Side-chain preferences of a minibinder against a Bacteroidales GAF domain

A tyrosine stood out at this site on the target, a GAF domain-containing protein from Bacteroidales, offering its ring from a strand beside a largely helical surface. The binder was a 92-residue minibinder. All structures and effects on binding described here came from computational prediction, not from experiment.

Target sequence: MESKSQKYNCMLKQAVALMEGENNLVSVLSNISALLHDSFPENFWWAGFYFVKNDELILGPFQGPVACTHIKIGRGVCGTAWKEKRTILVADVEQFPGHIACSTLSRSEIVVPVYVADKVWGVIDIDSTQRSAFDGKDQAGLESLAVVLSEKIKSIPNF

Starting binder sequence: GATAAERKALASPEAYRAALGSKKLIIDYVREIVKAYDLKGMTDKRAKKIALKFYEMMRPRRDRISEASVEALLRVLFVYSGVDDFDAALRR

Modelled complex:
């Protein structure tokens, strides 16, 4: 059985391979969402993306139950990560001021912004049905994915 | 090459936070990591790109750099260098 750190290493290697040669961003994000879920099926109950469009975060590709389609800046964990331009790690979503309950089963959440050209392009959003499911190793792994994804997005002509 | 103590001091939140002071500092910092960990699969062009991307991402929250932040940087550098066993590479 691999350590969490080694699972993230394997996940990142697979993500790089999945992105290589693919220029359809929806396809890239769809496959990365599946990879996130498949790498951590117990804790990554919902795994996916929101991206900035028209001054909102808009739901992108994901794995998991139906979700909110639009999130305002500063609202919920995703909107806070966008506004504050940092990873937000929430041990208990019921204690997070301004939490948006898109699903009543979510108990903990980690949201990592993805930057392109010095702006937040979007976020990686991971929800678990377990409280305190995410820690510093998840932050490290998902931030490494955000960098690799940012480079891929930048390389795609006219996304 | 670099000792384990030298690598640990280099791969620390304190060193990383200091390196985020400018684009030049973060590029030099990543180059030092590449040398200290003997990342033979890493080109200087790629190291510079990675350094600048982490600068873009982490500079707004430089005061919040943590062990997780350092680990994220090392993971990207190790993966692009062809390192298969992250934990083993850290302990070299």

The binder's fourth helix lay against that tyrosine, Tyr115, and the target's Val147. Its fifth helix ran past the target's Ala140 and Ser144 towards Leu12 and Val16.

In the first trial, Ile26Met ranked about level with the start and was not kept. Neither side chain, on the binder's third helix, made steady contact with the target.

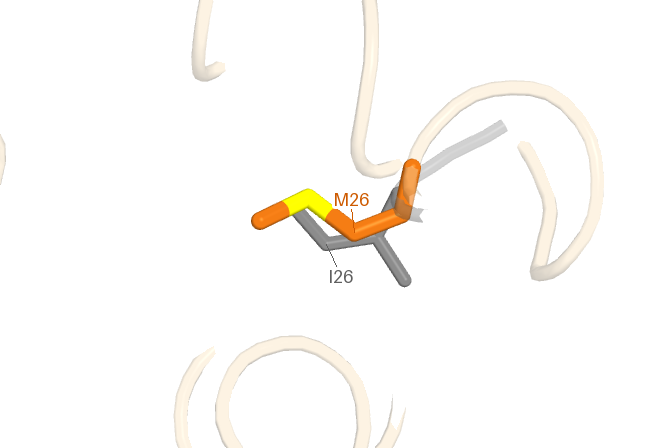
Ile26Met, with no target residue near enough to draw; close-ups show the old side chain in gray, the new in orange and target residues in blue. Dashes in these pictures mark polar contacts in a single prediction; only those that persist from model to model count as bonds in the text.

Glu56Tyr + Asp84Tyr ranked far lower. On the fourth helix, Tyr56 still lay against the target's Ala117 and Asp118, without the glutamate's like charge. In a binder loop, Tyr84 gave up the aspartate's salt bridge to the target's Lys13 and its backbone hydrogen bond to Gln6. Those losses may have mattered, but the edits were not separated.

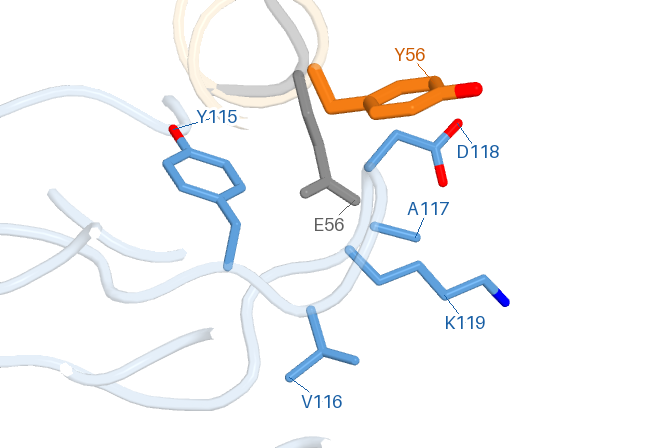
Glu56Tyr beside target residues Tyr115 to Lys119.

Val76Tyr was predicted to weaken binding greatly. The valine, on the fifth helix, had rested on the target's Ser144, whereas the variant could not be placed with confidence. The ring was probably too large for the space between the helices.

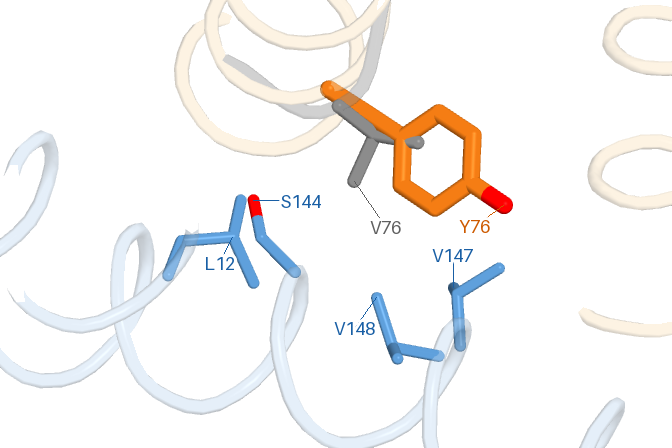
Val76Tyr with the target's Leu12, Ser144, Val147 and Val148.

Ala72Asp also ranked far lower and left the binding mode uncertain. One turn from Val76, the alanine had fitted against the target's Ala140, Glu143 and Ser144. An aspartate there would plausibly be crowded, shielded from water and repelled by Glu143.

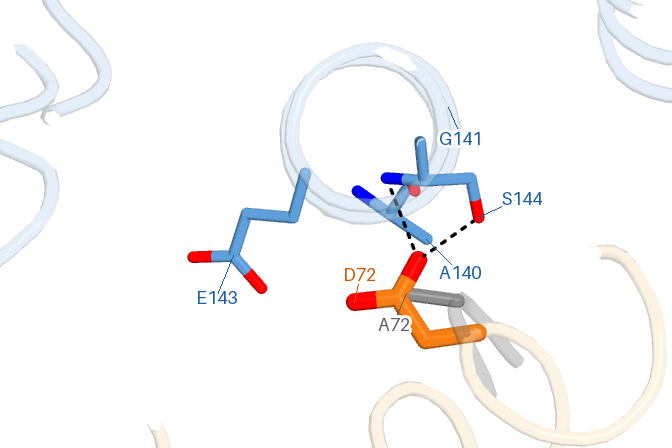
Ala72Asp with the target's Ala140, Gly141, Glu143 and Ser144.

With Arg75Glu + Asp85His, the design ranked lower and the binder sat differently. From the fifth helix, Arg75 had hydrogen-bonded to the target's Ser5 and lain along Tyr8, Leu12 and Ser144. Glu75 instead met Cys10 and formed a salt bridge with Lys13. The binder's loop residue 85 went from grazing Gln6 to no steady contact. Loss of the arginine seemed the likelier cause, though it was not tested alone.

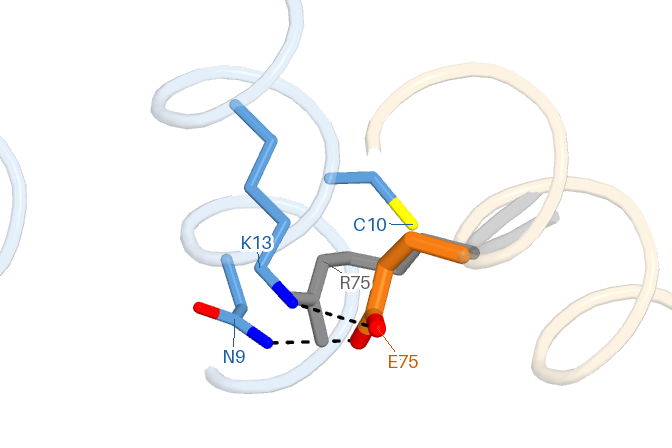
Arg75Glu near the target's Asn9, Cys10 and Lys13, with the old binder laid onto the new pose.

Ile65Val ranked higher and became the best design so far. Neither residue in this binder loop touched the target steadily, so the contacts did not explain the gain.

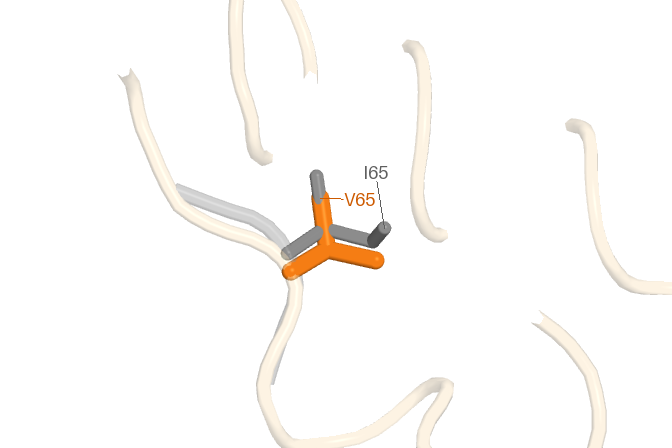
Ile65Val, with no target residue close enough to draw.

Met57Leu left the ranking essentially unchanged and was set aside. The methionine, on the fourth helix, had spanned the target's Tyr115, Glu143 and Val147. The shorter, branched leucine retained the hydrophobic partners but no longer reached Glu143.

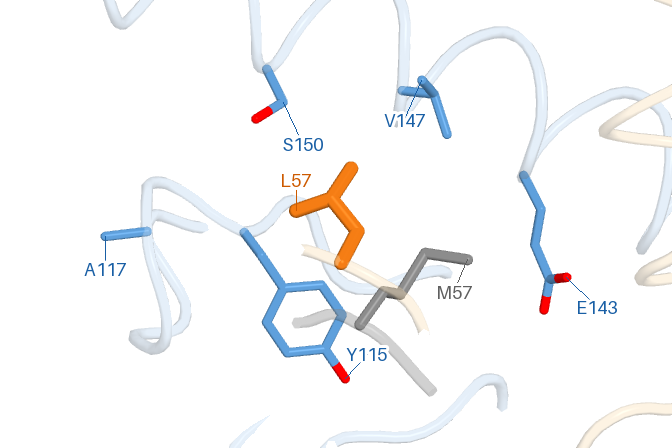
Met57Leu with the target's Tyr115, Ala117, Glu143, Val147 and Ser150.

Lys35Ala + Lys53Ala was predicted to strengthen binding, and both edits were carried forward. Position 35, on the third helix, had no steady target contact before or after. On the fourth helix, Lys53 had touched the target's Val147, hydrogen-bonded to Ser150 and formed a salt bridge with Glu151, whereas Ala53 merely rested against Glu151. Meanwhile, the binder's Glu56 gained a salt bridge to Lys154, and Val76 reached Val148. Trimming the lysine may have let the helices settle, but neither edit could be credited alone.

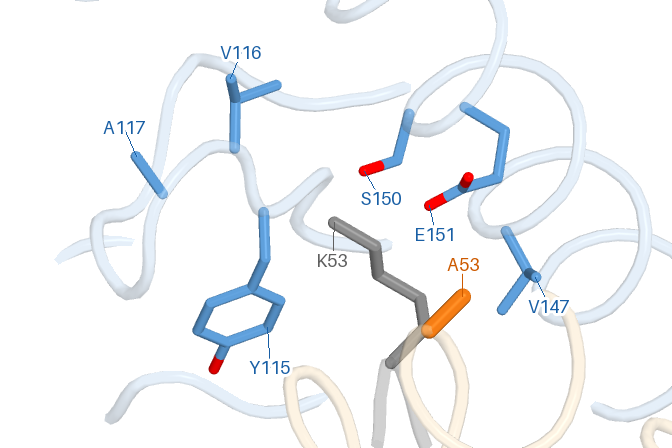
Lys53Ala with the target's Tyr115 to Ala117, Val147, Ser150 and Glu151.

Made on this new background, Met57Leu ranked far lower. Leucine again held the target's Tyr115 and Val147 and missed Glu143. The same exchange had been neutral earlier, so these contacts alone could not account for the drop.

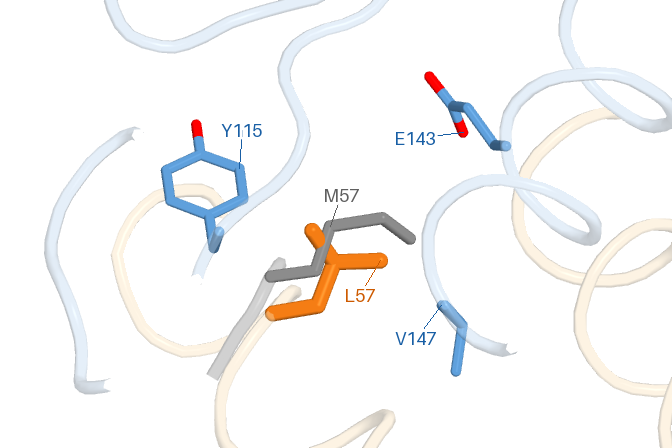
Met57Leu with the target's Tyr115, Glu143 and Val147.

Arg61Ser ranked higher and gave the new best design so far. From a binder loop, the arginine had hydrogen-bonded to the backbone of the target's Lys85, leaned on Arg86 and formed a salt bridge with Glu143. Serine only brushed Lys85 and Arg86. Removing a long, positive side chain from beside these basic residues may have outweighed the lost bonds.

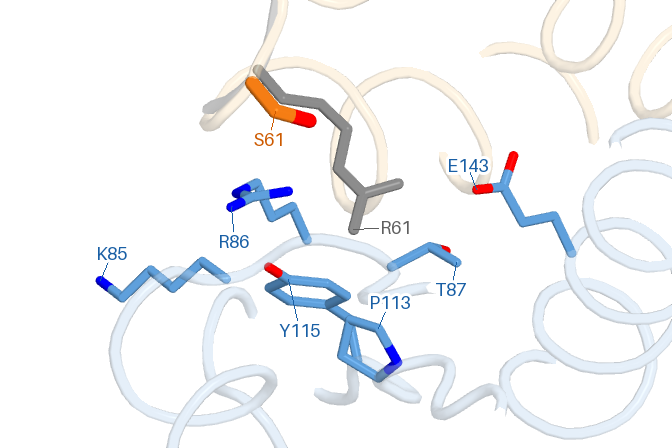
Arg61Ser with the target's Lys85, Arg86, Pro113, Tyr115 and Glu143.

Phe54Leu was predicted to weaken binding. Both side chains met the target's Val147 from the fourth helix, but in the variant the binder's Glu56 lost contacts with Tyr115 and Asp118. The broader aromatic ring may have held this helix in a better position.

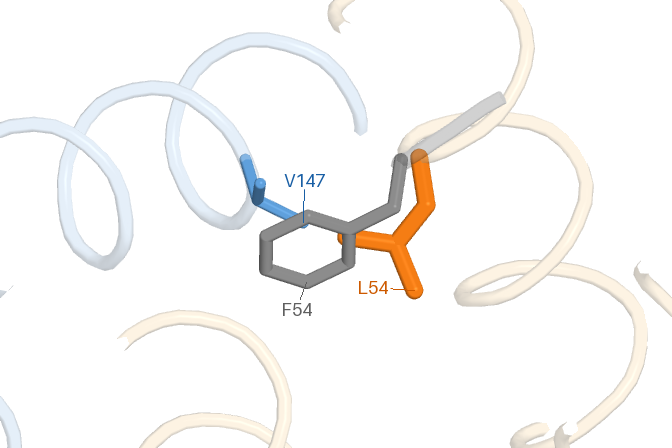
Phe54Leu against the target's Val147.

Glu56Ala + Arg64Phe made no clear difference to the ranking. Glu56 had touched the target's Tyr115, hydrogen-bonded to the backbone of Ala117 and Asp118, and paired with Lys154, while alanine scarcely reached Tyr115 and Asp118. In the binder's loop, Phe64 kept the arginine's contact with the target's Arg86 without its like charge. From this pair alone, a loss offset by a gain could not be excluded.

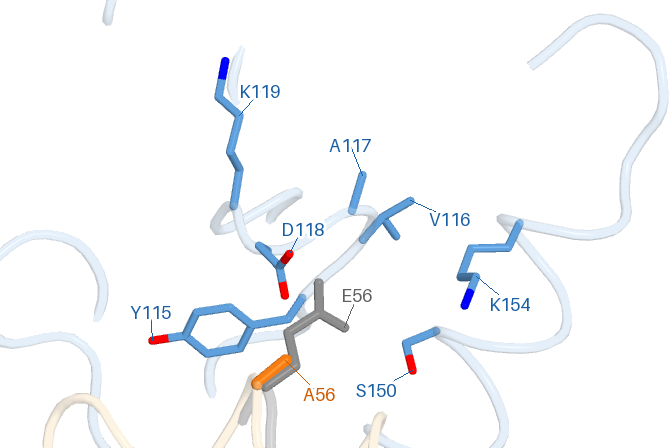
Glu56Ala with the target's Tyr115 to Lys119, Ser150 and Lys154.

Arg64Phe by itself ranked about the same as the best design so far. An aromatic ring can lie favorably against a guanidinium group, but exchanging repulsion for such a contact with the target's Arg86 brought no evident benefit.

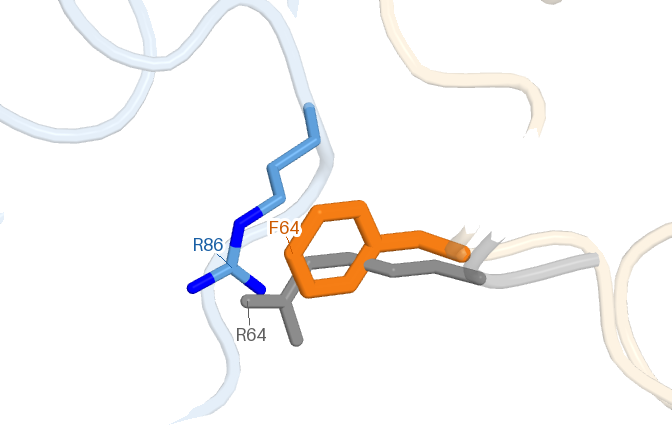
Arg64Phe beside the target's Arg86.

Glu56Ala alone likewise left the ranking steady, arguing against any such offset. The glutamate's hydrogen bonds and salt bridge were apparently dispensable, perhaps because they came at the price of sitting near the target's acidic Asp118. Glu56 and Arg64 both stayed.

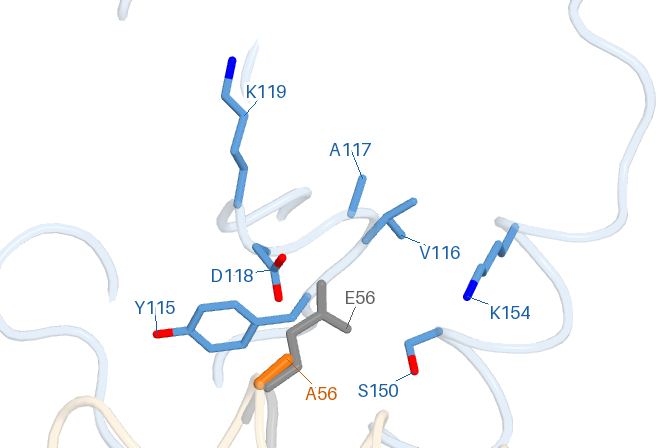
Glu56Ala on its own, with the target's Tyr115 to Lys119, Ser150 and Lys154.

Ala4Arg had no appreciable predicted effect and was not kept. On the binder's first helix, neither residue engaged the target, so the added charge found no steady partner there.

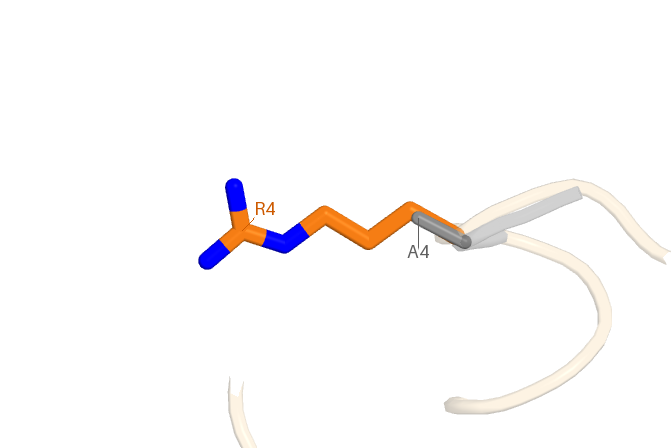
Ala4Arg, with no target residue within drawing range.

Ala15Arg + Met57Leu ranked level with the best design so far and was not adopted. Position 15, on the second helix, remained out of steady contact. This time Leu57 touched the target's Tyr115 and Glu143 but lost Val147. Leucine had thus never covered the methionine's whole patch, although the predicted cost varied with the rest of the sequence.

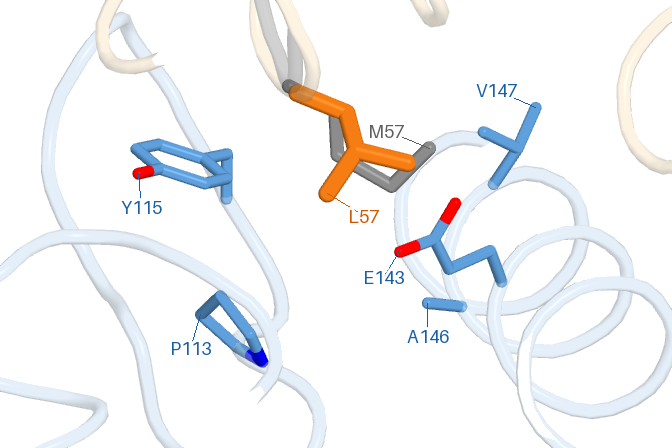
Met57Leu with the target's Pro113, Tyr115, Glu143, Ala146 and Val147.

Ser69Tyr ranked far lower. The serine, on the fifth helix, had only skimmed the target's Gln139 and Glu143. Tyrosine hydrogen-bonded to the former and pressed against the latter, but the binder's Glu71 lost its salt bridge to Lys137, and Glu56 its hydrogen bond to Ala117. The ring's bulk probably disturbed the close fit of the helix.

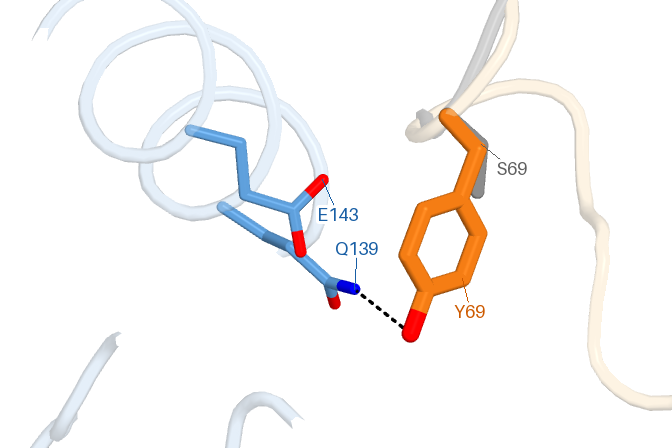
Ser69Tyr with the target's Gln139 and Glu143.

The best design overall carried Lys35Ala + Lys53Ala + Arg61Ser + Ile65Val. It ranked far higher than the start, and its interface was predicted with confidence.

Final binder sequence: GATAAERKALASPEAYRAALGSKKLIIDYVREIVAAYDLKGMTDKRAKKIALAFYEMMRPSRDRVSEASVEALLRVLFVYSGVDDFDAALRR

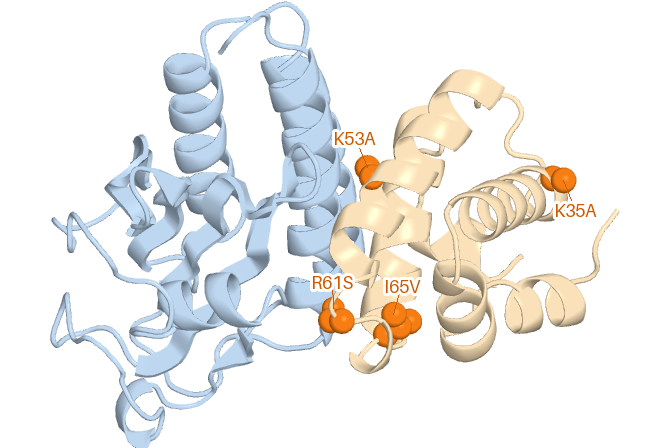
The final complex, with the target in pale blue, the binder in pale orange and side chains that differ from the start as orange spheres.

Taken together, the predictions favored a closely fitting fifth helix, with small residues at binder positions 69 and 72 and a compact hydrophobic one at 76, facing the target from Gln139 to Val148. On the fourth helix, they favored aromatic Phe54 against Val147 and flexible Met57 across Tyr115, Glu143 and Val147. The binder's Arg75, reaching the target's Ser5, and Asp84, paired with Lys13, appeared worth keeping, although each was changed only alongside another edit.

Higher-ranked designs also had serine at binder position 61, beside the target's Lys85 and Arg86, valine at 65, and alanines introduced jointly at 35 and 53. Position 56 tolerated alanine, and 64 phenylalanine. The changes to avoid were tyrosine at 69 or 76, aspartate at 72, and leucine at 54 or, less consistently, 57. In these models, a snug fit appeared to count for more than additional polar bonds at the rim.